A nanobody against the ClpS core domain

The surface this nanobody covered was mostly helical, a mix of hydrophobic and polar side chains with a few more contributed by loops. It belongs to the target, an adaptor protein ClpS core domain-containing protein. All structures and binding outcomes here came from computation, and none was measured.

The target sequence: MTVKVANKVETSSTVFQPKKYNVVFHNDNKTTMEFVMQLLVYIYDYDASSAYNTMMEVHERGAKIVGSYTKEIAESKQSKSVQLAINNGYPDFKVTVEES

The starting nanobody: EVQLLESGGGEVQPGGSLRLSCAASGFTRPIIYMSWYRQAPGKQREWVSTISLFGRSAYAESVKGRFTISRDNAKNTLYLQMSSLRAEDTAVYYCAAAEFGERLTLDRPAEDFKYWGQGTLVTVKP

Predicted starting complex, target first:
Amino acid sequence: MTVKVANKVETSSTVFQPKKYNVVFHNDNKTTMEFVMQLLVYIYDYDASSAYNTMMEVHERGAKIVGSYTKEIAESKQSKSVQLAINNGYPDFKVTVEES
Amino acid sequence: EVQLLESGGGEVQPGGSLRLSCAASGFTRPIIYMSWYRQAPGKQREWVSTISLFGRSAYAESVKGRFTISRDNAKNTLYLQMSSLRAEDTAVYYCAAAEFGERLTLDRPAEDFKYWGQGTLVTVKP
């Protein structure tokens, strides 16, 4: 397998590969750090240390891309994240899906 | 199959110490919350302490300063170090686990936990 073979596969995939969409978590004053980490572990398959680091970036930088997926998967994860946030008393927690 | 197996219970004098363990096995996802509950004869099960995967912990007022919860995430094992034990601490102690929390307070109702151990008896005698 050469760079040309990897190039061939990626070139073919690029022509017909679905666009990727970023799922973005946005900081807010009410949603606890623990809830954000729980979502990252449960929905986005983070381990505990990665969840902590990403949660800190959301807090410190105001927003963070937490994953990149096809449109349907990104929208599904975003919807589940928002639904769980509402169910846990954080109706203002904001998760967006943004074309990358 | 998911299992929670408590150990470390026994008989102890007032003022004594015990260390409880709860070994979790069969989970395919990380366990976010692990808790101790206890039930004295003729009483309702009561919350003792919870610890999250991320290290945050909370205690019932009746045990603060005397009990310490901890967990070893690599072993999926929960611990309760009990000291300054009193007669009112006599109970069956249950381990509980949740892969996700419907509520984020650490003093969680027992109904929030899907998985439970069989319990280990702690008896504090005069």
């Amino acid at each position: 397998m050469t760079v040309k073979v990897a190039n061939k596969v990626e070139t073919s995939s690029t022509v017909f590969q679905p666009k990727k969409y970023n799922v973005v978590f946005h900081n807010d004053n009410k949603t606890t750090m623990e809830f954000v980490m729980q979502l990252l572990v449960y929905i986005y398959d983070y381990d505990a240390s990665s969840a902590y680091n990403t949660m800190m970036e959301v807090h410190e930088r105001g927003a963070k891309i937490v994953g990149s997926y096809t449109k349907e998967i990104a929208e599904s994860k975003q919807s589940k994240s928002v639904q769980l946030a509402i169910n846990n008393g954080y109706p203002d927690f904001k998760v967006t899906v943004e074309e990358s | 199959e998911v299992q929670l197996l408590e150990s470390g219970g026994g008989e102890v004098q007032p003022g004594g110490s015990l260390r409880l363990s709860c070994a979790a096995s069969g989970f395919t996802r990380p366990i976010i919350y692990m808790s101790w509950y206890r039930q004295a004869p003729g009483k309702q099960r009561e919350w003792v302490s919870t610890i999250s995967l991320f290290g945050r912990s909370a205690y019932a007022e009746s045990v603060k300063g005397r009990f310490t919860i901890s967990r070893d995430n690599a072993k999926n094992t929960l611990y309760l170090q009990m000291s300054s034990l009193r007669a009112e601490d006599t109970a069956v102690y249950y381990c509980a686990a949740a892969e996700f929390g419907e509520r984020l307070t650490l003093d969680r109702p027992a109904e929030d936990f899907k998985y439970w151990g069989q319990g280990t008896l702690v008896t504090v005698k005069p």

Numbering runs sequentially along each chain, not by an antibody scheme. Each mutant was compared with its parent, the best design up to that point.

We begin with R56S in the binder's CDR2 and P109G in its CDR3, which were predicted to weaken binding. Arg56 had lain against target Glu34 and formed a salt bridge, something a short, neutral serine cannot do. Pro109 had no lasting contact, though glycine may have loosened its loop. The mutant could not be placed reliably, so both explanations are inferences.

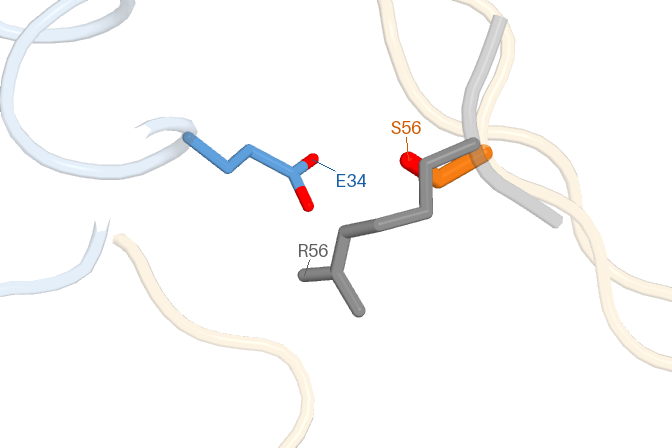
R56S beside target Glu34, with the old side chain gray, the new one orange and the target blue. These views use one predicted model apiece and draw its polar contacts as dashes; the text goes by what most predictions agree on, which may be fewer bonds.

With R56N and R103K, predicted binding was much weaker, and the pose was again uncertain. Lysine kept the charge of binder Arg103, which had only grazed target Asn88. Asparagine removed the charge facing target Glu34, making it the likelier cause.

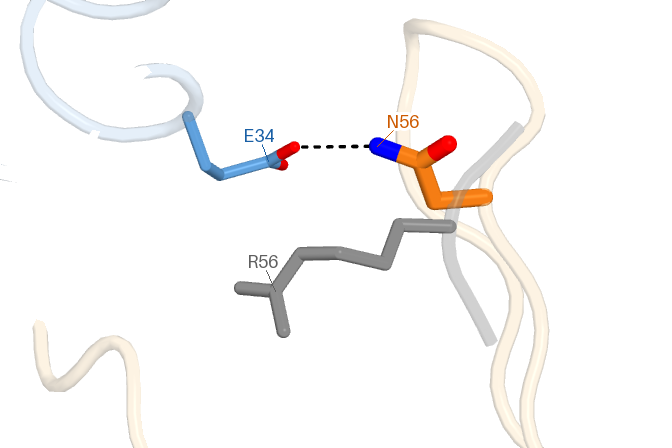
R56N beside target Glu34.

The pair I32T and R103S scored below the parent. Ile32, in CDR1, had rested on target Gln38 and Val41, and the smaller, more polar threonine would offer them less hydrophobic surface. There was no dependable structure to check this against, and the loss of binder Arg103 may also have mattered.

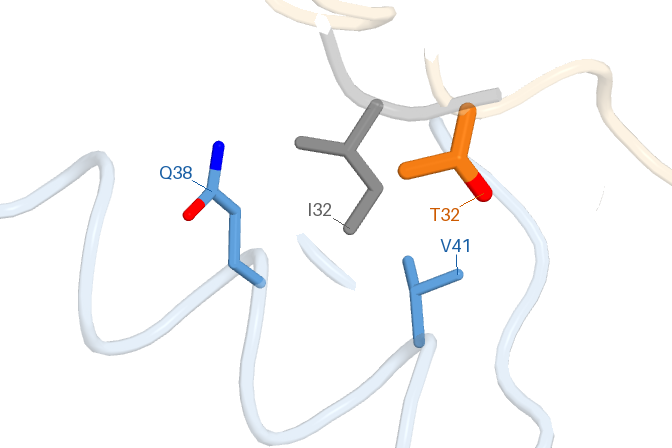
I32T with target Gln38 and Val41.

Combining I32T with Y33R was predicted to impair binding severely. Both original residues had touched target Gln38, so a thinner side chain beside a flexible, charged one plausibly undermined this part of CDR1. No clear binding arrangement emerged.

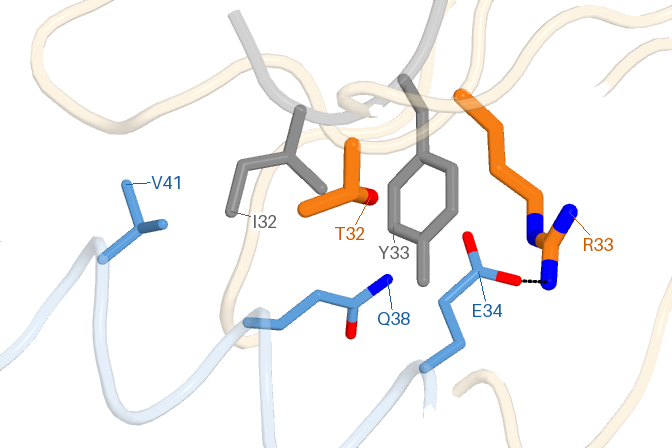
I32T and Y33R with target Glu34, Gln38 and Val41.

For F54I with L104Y, the predicted effect was negative. Binder Phe54 had spread across target Glu34, Met37, Gln38, Val41 and Ala48, a patch isoleucine would probably cover less well. Binder Leu104 had met target Phe35 and Tyr90, where tyrosine would add bulk and a hydroxyl. The pose was unresolved, and either change could have been responsible.

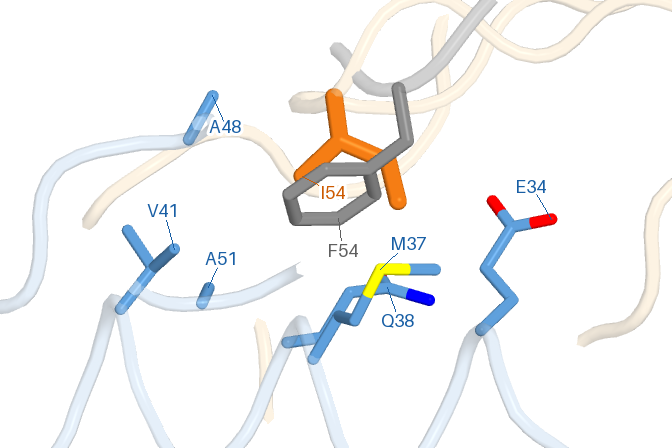
F54I with target Glu34, Met37, Gln38, Val41, Ala48 and Ala51.

Next came I32M and L104F, and predicted binding was much stronger. Binder Met32 kept the contacts with target Gln38 and Val41. Phe104 still met target Phe35, left Tyr90, and reached Gln38, Leu39, Tyr42 and Asn88, with a backbone hydrogen bond to the last. Binder Glu102 also gained a salt bridge to target Lys80, while binder Phe100 lost some packing. The ring's wider reach suggests a better fit, although neither change was tested alone. This mutant became the parent.

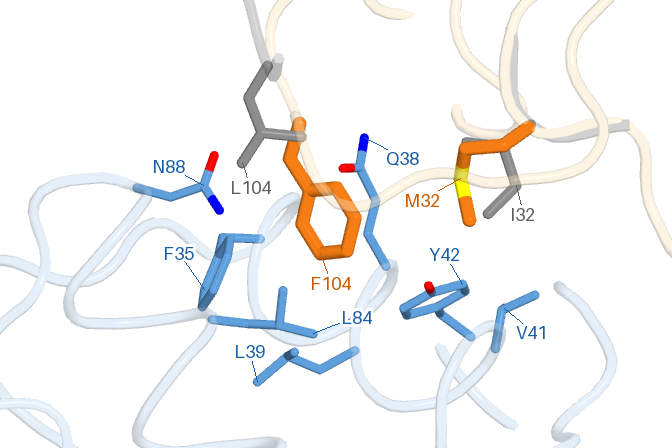
L104F and I32M, with the old binder laid onto the new pose, near target Phe35, Gln38, Val41, Tyr42 and Asn88.

P30A with R56I was predicted to weaken binding. Alanine hardly reached target Val41, on which binder Pro30 had rested. Isoleucine still touched target Glu34 but could not pair with its charge, suggesting that contact alone did not replace the salt bridge.

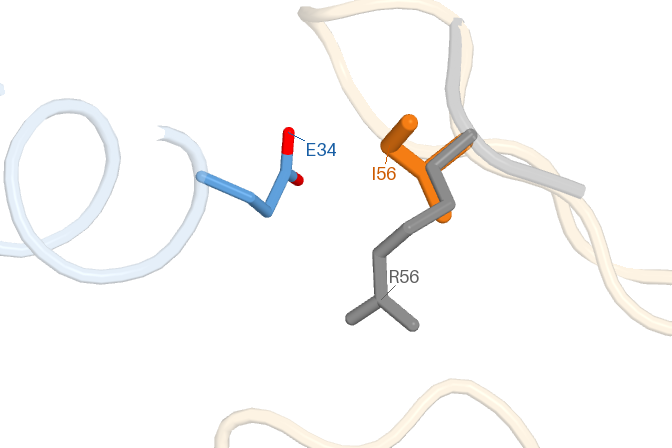
R56I beside target Glu34.

The mutant carrying R29I and R56Y scored far below the parent. Binder Arg29 had formed hydrogen bonds to the backbone of target Val41 and Tyr42, plus a salt bridge to Asp45. With Arg56 also gone, two target acids would lose their partners, which may be why no reliable pose was found.

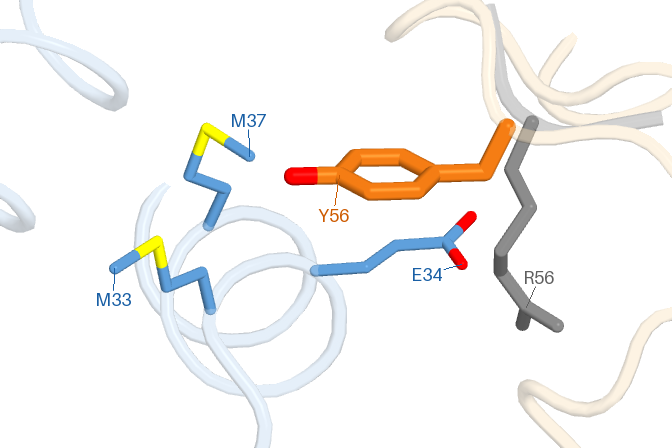
R56Y with target Met33, Glu34 and Met37.

A98L, on its own, was predicted to strengthen binding greatly. Neither alanine nor leucine at this CDR3 position made steady contact with the target. Elsewhere, binder Phe100 regained target Leu84, while binder Phe104 lost target Leu39 and Tyr42. These shifts do not explain so large a gain, though leucine may have braced the loop from within. The change was carried forward.

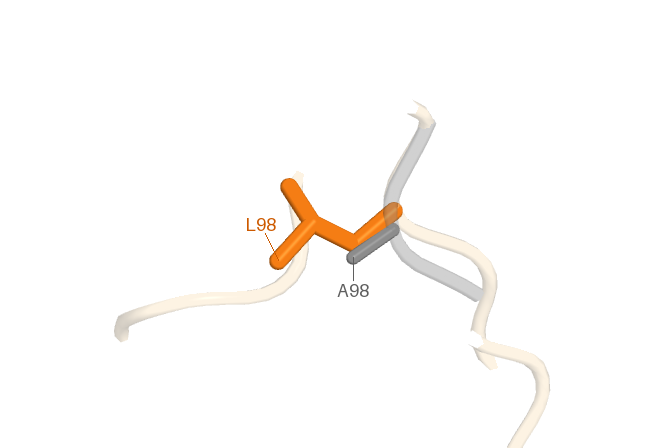
A98L, with no target residue close enough to be drawn.

The predicted effect of F104S was strongly negative. In this parent, the ring had touched target Glu34, Phe35, Gln38, Asn88 and Tyr90. A small polar serine could hardly fill that partly aromatic site, and the mutant had no settled pose. As a lone change, it pointed directly to the importance of binder Phe104.

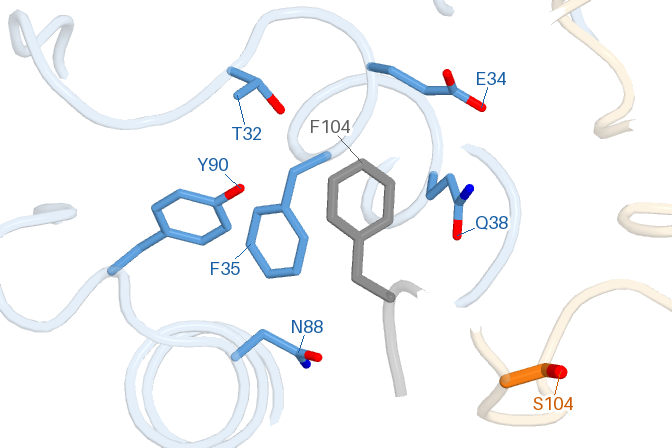
F104S laid onto the earlier design's pose, with target Thr32, Glu34, Phe35, Gln38, Asn88 and Tyr90.

After R56Y and F100V, predicted binding was much weaker. Tyrosine stayed against target Glu34 without the salt bridge. Valine kept target Tyr42 but missed Gln38 and Leu84, which Phe100 had reached. The bridge from binder Glu102 to target Lys80 disappeared too, so lost charge pairing may have mattered as much as lost packing.

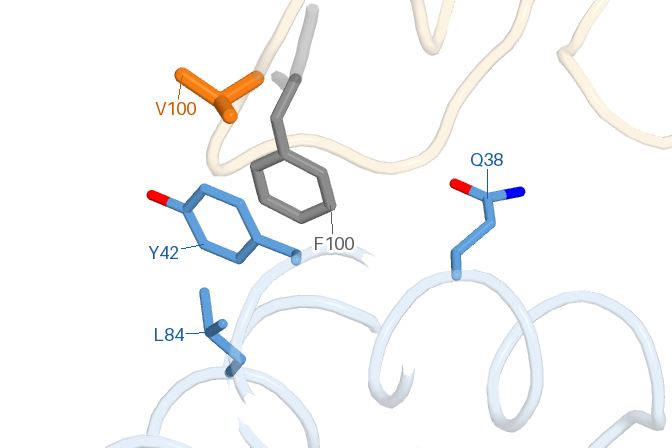
F100V with target Gln38, Tyr42 and Leu84.

Together, L53F and F100M were predicted to impair binding sharply. At binder position 53, the larger ring touched target Val41, whereas leucine had touched Ala48. Methionine retained target Gln38 and Tyr42 but lost Leu84. Such modest differences do not readily account for the size of the drop.

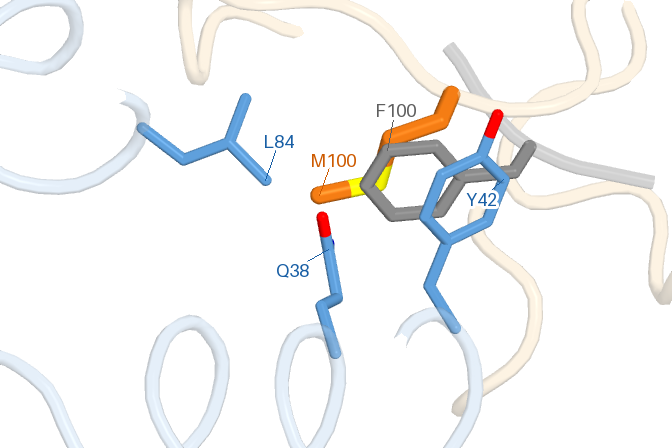
F100M with target Gln38, Tyr42 and Leu84.

S52R with R103G scored far below the parent. Binder Ser52 had made a hydrogen bond to target Glu34, and arginine, despite its complementary charge, may have been too large there. Glycine may also have made CDR3 more flexible. Without a trustworthy pose, both ideas remained tentative.

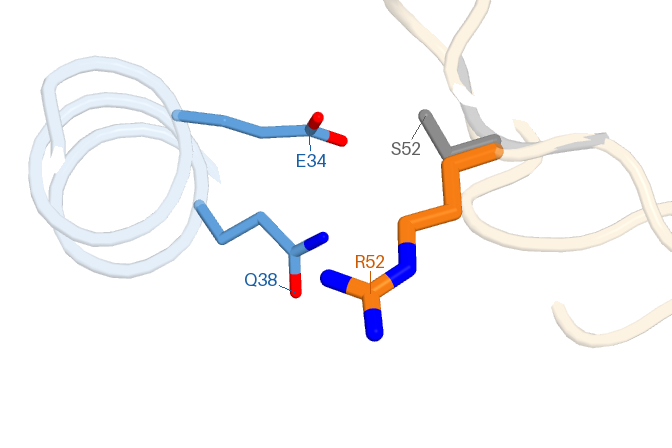
S52R laid onto the earlier design's pose, with target Glu34 and Gln38.

F100D and D107E were predicted to improve binding. Aspartate gave up the ring's packing and only brushed target Tyr42, while binder position 107 had no steady contact before or after. Around them, binder Met32 gained target Tyr42, and target Gln38 exchanged contacts with binder Phe54 and Phe104 for packing with Tyr33 and a hydrogen bond to the Gly101 backbone. Perhaps the loops settled better without the ring, but the two changes were not separated. Both passed into the new parent.

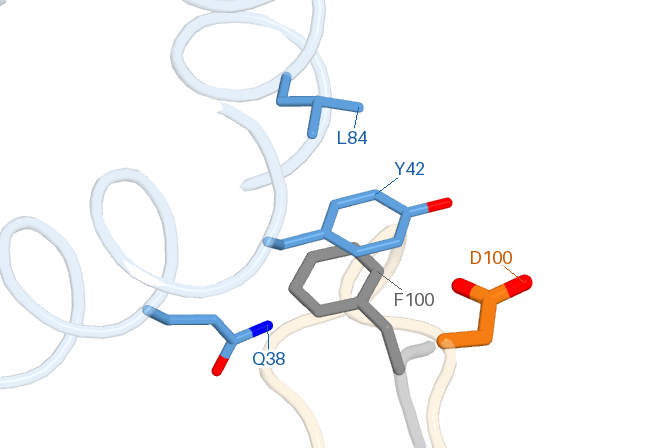
F100D with target Gln38, Tyr42 and Leu84.

With S52M alone, predicted binding was much weaker. Methionine lost the hydrogen bond to target Glu34 and leaned on Gln38 instead, while binder Tyr33 lost both its packing and its hydrogen bond there. As with arginine, a long side chain seemed to disturb a position suited to a small hydroxyl group.

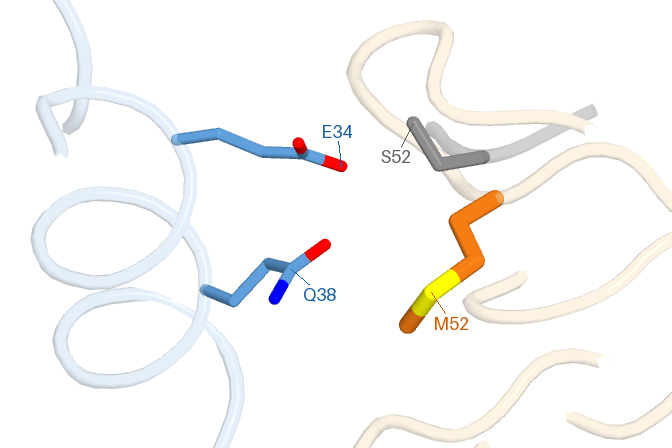
S52M with target Glu34 and Gln38.

For P30M with E102L, the predicted effect was negative. Methionine still touched target Val41. Leucine preserved packing against target Tyr42 and the backbone hydrogen bond to Asn88, but lost glutamate's hydrogen bond to Tyr42 and salt bridge to Lys80. Those polar losses offer a plausible explanation, though removing the rigid proline may have contributed.

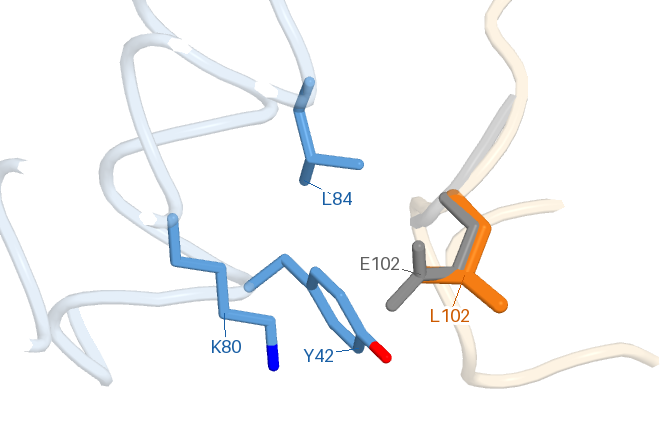
E102L with target Tyr42, Lys80 and Leu84.

The best design therefore carried I32M, A98L, F100D, L104F and D107E. Its predicted binding was much stronger than that of the start, and its interface was modelled with confidence.

Its sequence: EVQLLESGGGEVQPGGSLRLSCAASGFTRPIMYMSWYRQAPGKQREWVSTISLFGRSAYAESVKGRFTISRDNAKNTLYLQMSSLRAEDTAVYYCAALEDGERFTLERPAEDFKYWGQGTLVTVKP

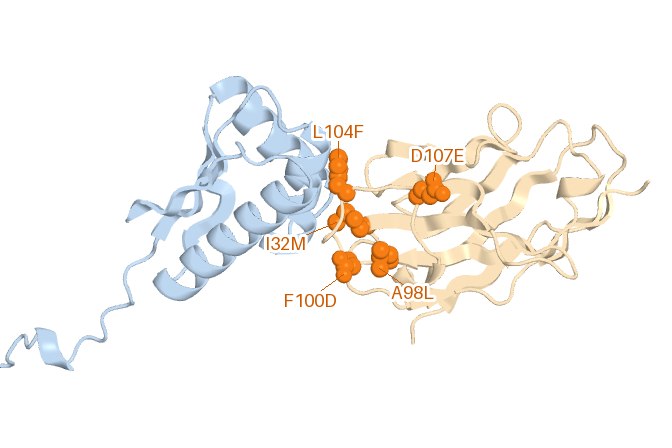
The final complex, with the target pale blue, the binder pale orange and side chains that differ from the start as orange spheres.

So what did this target want from a binder? The predictions favored two aromatic anchors: binder Phe54 on the patch around target Met37, Val41 and Ala48, with binder Leu53 alongside, and binder Phe104 against target Phe35, Asn88 and Tyr90. In CDR1, Pro30, Met32 and Tyr33 together covered target Gln38, Val41 and Tyr42.

The predictions also favored complementary charges, with binder Arg29 facing target Asp45, binder Arg56 facing target Glu34, and binder Glu102 facing target Lys80. A small hydrogen-bonding serine suited binder position 52. Within CDR3, leucine was preferred to alanine at 98 despite making no steady contact, and position 100 did not need a ring, at least with aspartate there and glutamate at 107. The changes to avoid, on these predictions, were shrinking the anchors, neutralizing the salt bridges and crowding position 52.